# Fitting a minibinder to an Enterobacteriaceae ATPase

The surface this binder covers, on an ATPase from Enterobacteriaceae, spans helices, strands and loops. Leucine, valine and proline side chains lie among charged and polar groups. The 78-residue minibinder meets them mainly with its second and third helices.

Target sequence: MRYYERRCGIDYRLRTLTQAHLWLSPLNNDTREQMDKLWLALAGAPRAAGPTLEINHRELPTLGVENQTLAASFATLCVDARSQHDYIALSRLFHTVMLFDVPVMTAQLESEARRFIALVDEFYERHVKLVVSAAVPLYDIYQGERLKFEFQRCLSRLQEMQSEEYLKRPHMP

Starting binder: GGRELARELRGEVRRAERELVREFRRKGLDVEEVEAIFRVLLQAAAAAIASDAAPRRVEELRRELRFFYRKFRRRLAQ

Computed backbone of the complex, before any changes:
């Protein structure tokens, strides 16, 4: 049972991610439905009200936790005062992270955009699989002034993170 | 779906922000974090209204509002 389930779970998760759009926009009912379908396929159970985790002695509310899959909002991960240490901790705990409700990151959200870049960097280093729901397409998400160069590097990493080659890499907890 | 619930949520978000900003200023605390959180919550509520989001989605947003409201209230109690 465990042997079969582990192999089937790994194969199914990889197949699901390689066949899906991993950056979903705009933020409407269709995108929400697609995110919930991906959650079910990745987590193995319908998304229920998420627990509040404790990460580095601070509360982190979630939109769901199941089968090493985290659902969390941009407000929680990038607007709330989080540090690189929190992203490292999350990258060790979760194989897959579904990040919900990423807004257009204007000049009013430069600190939040910097945290988003840090989140992507840490997830990339540990081969975390990232699925995002966002207000606009990937190449339009950053519209600030101070991070244009840094965000171009972040975009490149996000594109690589959507590739089959990246998705095949094992998570490094 | 949940458009009327989303409008109620938007009102709740606005009221919570006004209260917290007022209290933070009264205590000489920096309002930047409050304003950043509530900017994003208002955008999410607006999107929920526009899309006639399901009631379950509106309730998820309300849980996030309650979490951040409690967090900022705890800071005011310090």
């Amino acid at each position: 049972m465990r042997y079969y389930e582990r192999r089937c779970g790994i194969d199914y998760r990889l197949r699901t991610l390689t066949q899906a759009h991993l950056w979903l926009s705009p933020l409407n009912n269709d995108t929400r439905e697609q995110m919930d379908k991906l959650w079910l396929a990745l987590a193995g159970a319908p998304r229920a009200a998420g627990p509040t985790l404790e990460i580095n002695h601070r509360e982190l509310p979630t939109l769901g936790v199941e089968n090493q899959t985290l659902a969390a909002s941009f407000a929680t991960l990038c607007v709330d005062a989080r540090s690189q240490h929190d992203y490292i901790a999350l990258s060790r705990l979760f194989h897959t992270v579904m990040l919900f409700d990423v807004p257009v990151m204007t000049a009013q959200l430069e600190s939040e955009a910097r945290r988003f870049i840090a989140l992507v960097d840490e997830f990339y280093e540990r081969h975390v699989k990232l699925v995002v729901s966002a207000a606009v397409p990937l190449y339009d998400i950053y519209q600030g002034e101070r991070l244009k160069f840094e965000f171009q590097r972040c975009l490149s990493r996000l594109q690589e993170m959507q590739s089959e080659e990246y998705l095949k890499r094992p998570h490094m907890p | 779906g949940g458009r009327e619930l989303a409008r109620e949520l938007r009102g709740e978000v606005r009221r919570a922000e006004r209260e917290l900003v007022r209290e933070f200023r009264r205590k000489g605390l920096d309002v930047e974090e409050v304003e950043a959180i509530f900017r994003v919550l208002l955008q999410a509520a607006a999107a929920a209204i526009a899309s006639d989001a399901a009631p379950r989605r509106v309730e998820e947003l309300r849980r996030e509002l309650r979490f951040f409201y409690r967090k900022f209230r705890r800071r005011l109690a310090q």

All structures and effects here come from comparing computer predictions, and none is measured. Each variant is built on the current lead and compared with it, beginning with the starting binder. Residues belong to the binder unless marked as the target's.

## Helix 3 and its surroundings

What does Arg39→Gln/Phe68→Tyr do? Predicted affinity falls sharply. In the lead, Arg39 on helix 2 rests against target Gln108, and Phe68 on helix 3 against target Ala75 and Asp80. The variant cannot be placed reliably, and neither mutation can be blamed alone.

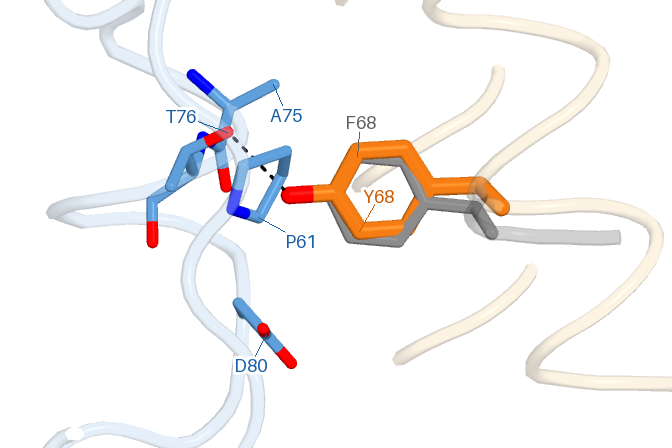
Phe68→Tyr, with the old side chain gray, the new one orange, and target Pro61, Ala75, Thr76 and Asp80 blue. In every panel, a dashed line is a polar contact in that particular model; the text follows the consensus of the predictions, so the two can differ.

How does Glu64→Gln fare? Predicted affinity is essentially unchanged, so Glu64 stays. Both side chains hydrogen-bond to target Ser73, suggesting that this contact does not need a charge.

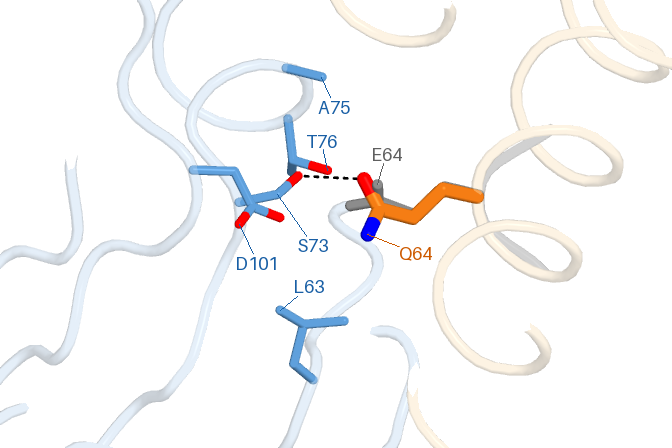
Glu64→Gln near target Leu63, Ser73 and Asp101.

What follows from Arg56→Tyr/Phe67→Leu, both on helix 3? The modelled interface deteriorates. Arg56 forms a salt bridge with target Asp36 and lies against target Arg47, bonding to its backbone; tyrosine offers only a hydrogen bond to that aspartate. Phe67 touches target Glu59 and Pro61, while leucine reaches just the proline. Either loss could matter.

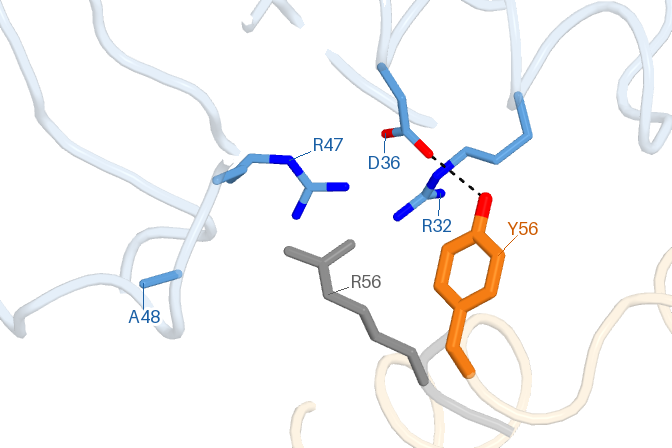
Arg56→Tyr beside target Arg32, Asp36 and Arg47.

And Arg63→Leu/Phe67→Thr? This pair scores below the lead. Position 63 loses its faint contact with target Ala49, and the small threonine keeps target Pro61 but not Glu59. Elsewhere, Ala54 gains a backbone hydrogen bond to target Asn29, Glu64 nears the like-charged target Asp101, and Arg57 stops resting on target Arg32.

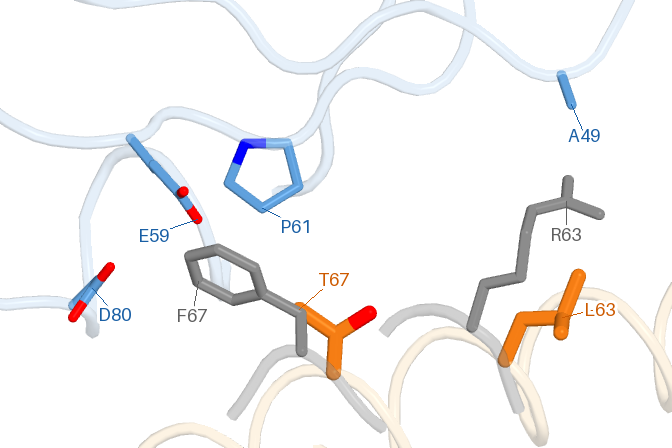
Arg63→Leu/Phe67→Thr with target Ala49, Glu59 and Pro61.

Where does Arg63→Lys/Phe67→Tyr land? Predicted affinity is lower. Lysine grazes target Ala49 as arginine does, and Val40 gains contact with target Leu109. Tyr67 retains target Pro61 but loses Glu59, as leucine and threonine do. That shared loss is a plausible cause, though none of these mutations at 67 is tested alone.

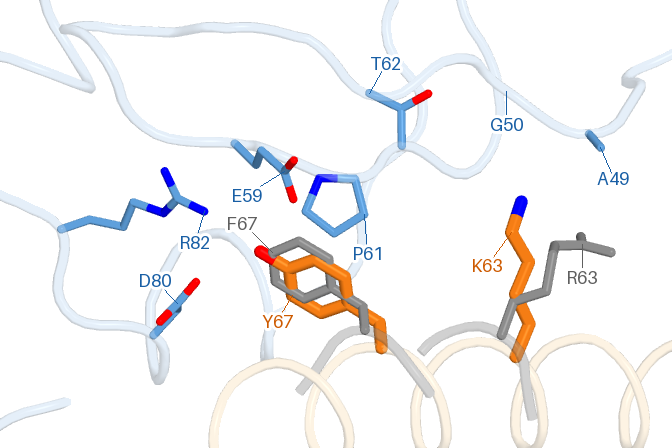
Arg63→Lys/Phe67→Tyr near target Ala49, Glu59 and Pro61.

What about Glu60→Lys/Phe67→Asn? It is computed to be strongly unfavorable, with no dependable binding geometry. Glu60 normally forms salt bridges with target Arg32 and Arg47 and touches target Leu63. Lysine would probably repel both arginines, and removing the ring at 67 may add to the cost.

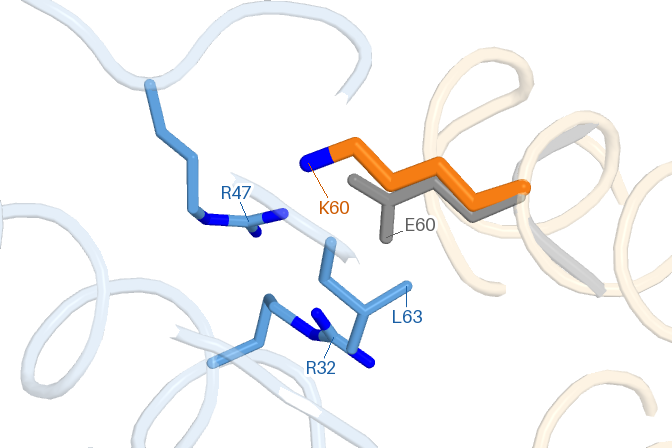
Glu60→Lys, overlaid on the lead's pose, with target Arg32, Arg47 and Leu63.

How does Arg56→Trp compare? It scores far below the lead. Tryptophan gives up the contacts with target Asp36 and Arg47 and leans on target Arg32 instead. Its bulk may disturb that arginine, a partner of Glu60.

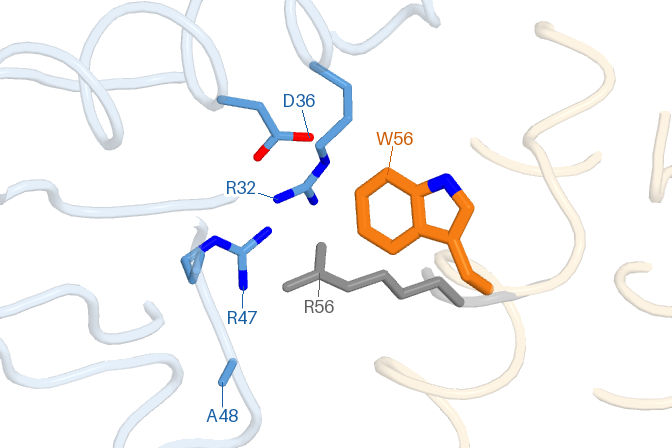
Arg56→Trp among target Arg32, Asp36 and Arg47.

What does Arg56→Tyr do by itself? Predicted affinity holds about level, and the lead is retained. Tyrosine only brushes target Arg47, so the contacts of Arg56 appear dispensable. This points to Phe67→Leu as the liability in the earlier pair, and to size or shape as tryptophan's problem at 56.

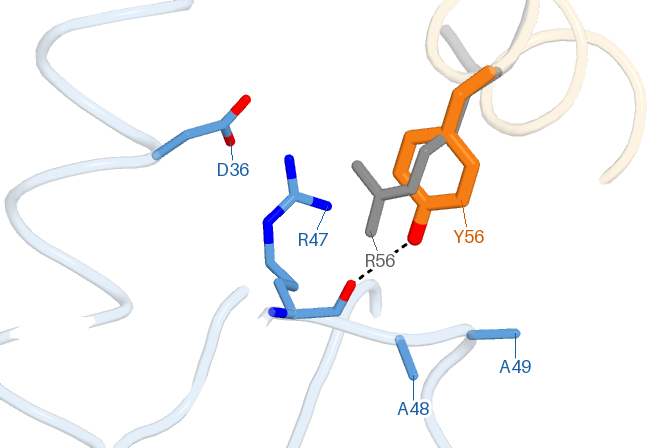
Arg56→Tyr near target Asp36, Arg47 and Ala48.

## The connecting loop and the helices beside it

What comes of Ala47→Ile/Ala53→Ile, in helix 2 and the following loop? The modelled interface deteriorates greatly. The alanines hardly reach target Leu27 and Asn29, respectively, whereas the isoleucines press against them. Arg57 also comes near target Arg47, a like charge. Crowding or repulsion is possible, but the contacts do not clearly explain so large a loss.

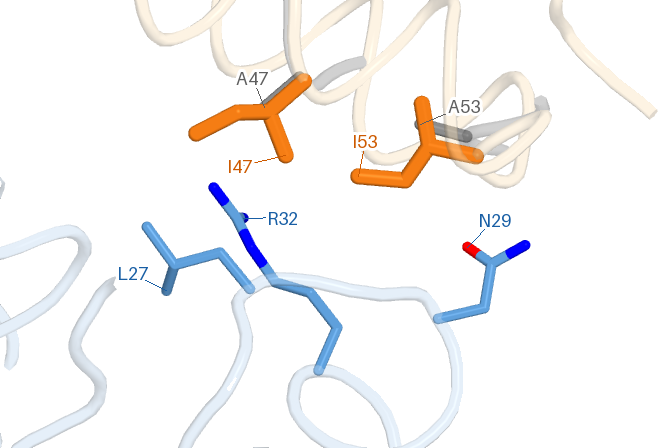
Ala47→Ile/Ala53→Ile with target Leu27, Asn29 and Arg32.

What is the effect of Phe68→Leu? Predicted affinity falls steeply, and the binder's placement becomes uncertain. Leucine is still hydrophobic, so the patch at target Ala75 and Asp80 seems to need the reach or flat face of the ring.

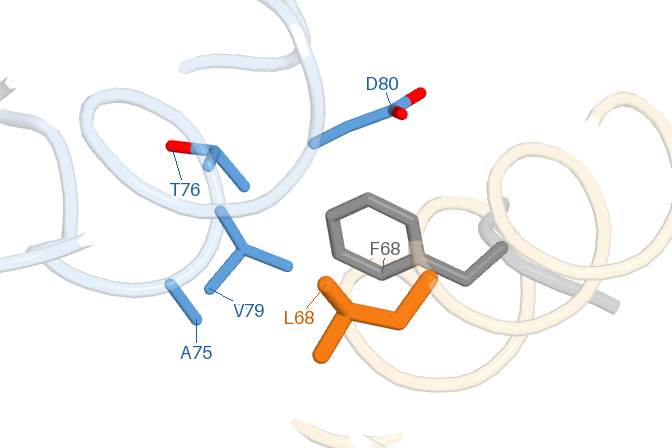
Phe68→Leu beside target Ala75, Val79 and Asp80.

How does the interface respond to Glu60→Tyr? Predicted affinity is much lower, and no trustworthy arrangement emerges. Neutral tyrosine cannot replace the salt bridges to target Arg32 and Arg47. Together with the lysine variant, this suggests that position 60 needs its negative charge.

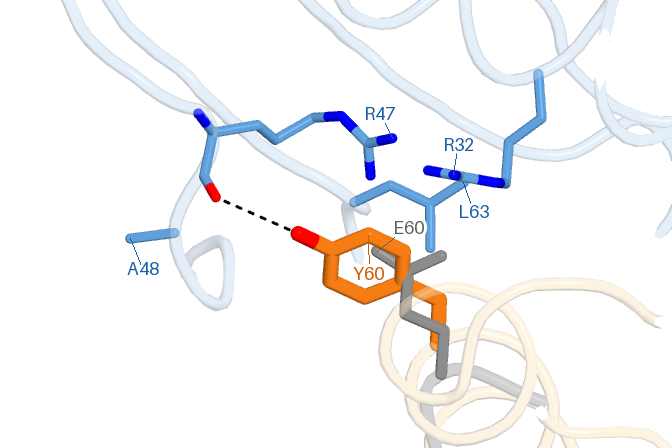
Glu60→Tyr with target Arg32, Arg47 and Leu63.

What happens with Asp52→Leu/Lys71→His? The variant scores far below the lead and cannot be positioned with confidence. In the lead, Asp52 in the loop skims target Asn29, while Lys71 on helix 3 forms a salt bridge with target Asp80. Shorter, mostly neutral histidine would probably lose that bridge, though the loop mutation may also contribute.

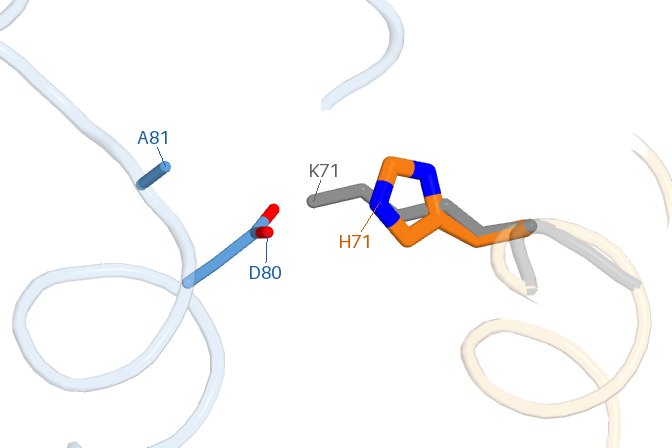
Lys71→His, overlaid on the lead's pose, near target Asp80 and Ala81.

And Phe67→Trp? Predicted affinity rises, and this variant becomes the current lead. Tryptophan keeps contact with both target Glu59 and Pro61, unlike leucine, threonine or tyrosine. Its broader ring plausibly covers them more fully, outweighing the approach of Glu64 to the negative target Asp101.

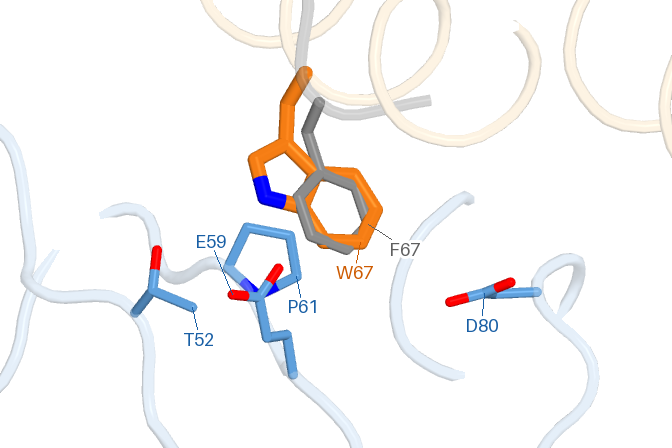
Phe67→Trp with target Thr52, Glu59 and Pro61.

## Helix 2 and the adjoining loop

What does Glu17→Ser/Glu33→Gln do to the Trp67 lead? The modelled interface improves, and both mutations are carried forward. Position 17, on helix 1, has no lasting target contact either way. Glu33 on helix 2 sits near target Asp80, so neutral glutamine, lightly touching target Val79, Asp80, Ala81 and Arg115, may relieve repulsion. The bridge from Arg56 to target Asp36 also reappears. The two mutations' shares cannot be separated.

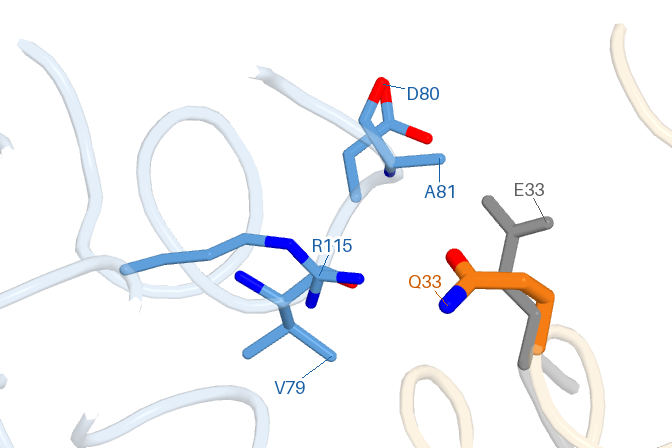
Glu33→Gln near target Val79, Asp80, Ala81 and Arg115.

How does Val40→Ile/Ala53→Arg fare? It is computed to be highly unfavorable. Val40 sits against target Val79 and Leu109; isoleucine trades the latter for target Phe74 and Pro103. Arg53, like alanine, scarcely meets target Asn29. Gln33 gains a hydrogen bond to the backbone of target Val79, and Trp67 reaches target Asp80, but Glu60 leaves target Leu63 and Arg74 loses its salt bridge to target Glu59. Added bulk may be shifting the binder.

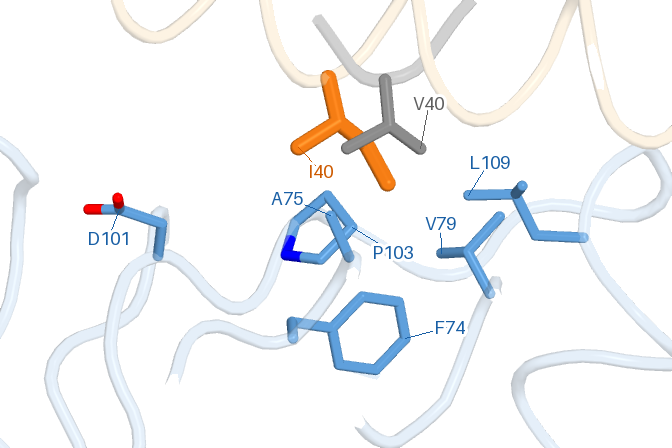
Val40→Ile among target Phe74, Val79, Pro103 and Leu109.

What results from Ala47→Thr/Ala54→Asp? Predicted affinity is higher, and the pair joins the lead. Threonine settles against target Leu27, where alanine has no consistent contact. Asp54 turns a glancing touch on target Asn29 into a backbone hydrogen bond. Either gain could offset the loss of the bridge from Arg56 to target Asp36. Ile47 also reaches that leucine in an unfavorable variant, so the contact alone is no guarantee.

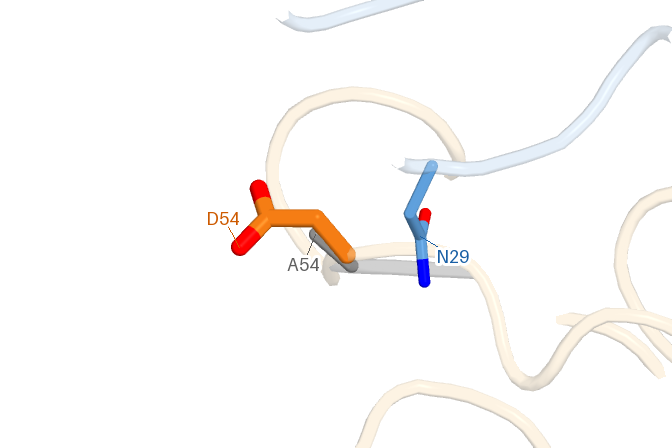
Ala54→Asp beside target Asn29.

What does Asp52→Val change? Predicted affinity falls, so Asp52 stays. Both residues make a backbone hydrogen bond to target Asn29, leaving the result unexplained by contacts. Aspartate may better suit the loop's shape or its exposure to water.

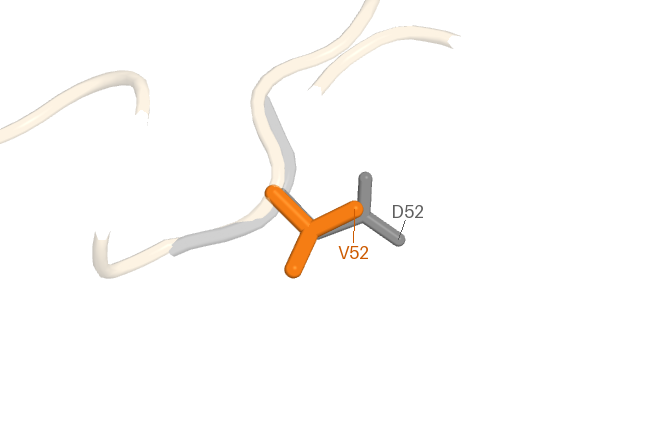
Asp52→Val, with no target residue close enough to draw.

## The whole interface

The best design combines Glu17→Ser/Glu33→Gln/Ala47→Thr/Ala54→Asp/Phe67→Trp. It scores far above the starting binder, and its interface is predicted with confidence.

Final binder: GGRELARELRGEVRRASRELVREFRRKGLDVEQVEAIFRVLLQAAATAIASDADPRRVEELRRELRWFYRKFRRRLAQ

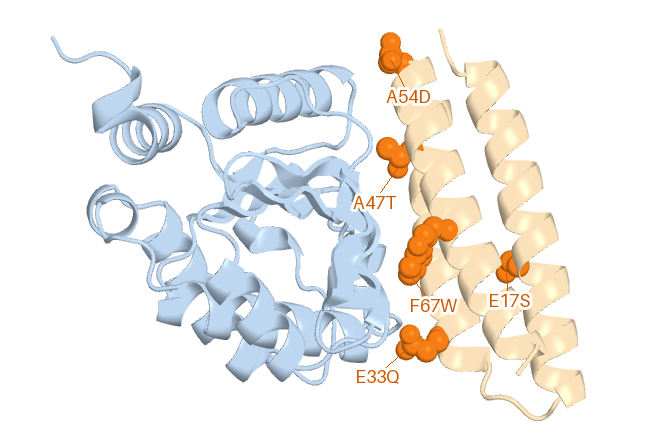
The final complex, with the target pale blue, the binder pale orange, and side chains that differ from the start as orange spheres.

On helix 3, the predictions favor complementary charges alongside aromatic rings. Glu60 pairs with target Arg32 and Arg47, Trp67 covers target Glu59 and Pro61, and Phe68 meets target Ala75 and Asp80. Arg57, Lys71 and Arg74 add salt bridges to target Asp101, Asp80 and Glu59, respectively, though none is tested alone. Position 64 accepts glutamate or glutamine, and position 56 arginine or tyrosine.

On helix 2, the favored design places hydrophobic Ile37 and Val40 on target Val79, neutral Gln33 near target Asp80 and bonded to the backbone of target Ala81, and compact Thr47 on target Leu27. Ser51, Asp52 and Asp54 hold target Asn29 through backbone hydrogen bonds.

The predictions argue against replacing Glu60 or Phe68, and against tryptophan at 56 or a hydrophobic residue at 52. Less certainly, because the evidence comes from paired mutations, they also disfavor smaller side chains at 67 and extra bulk at 40 and 53.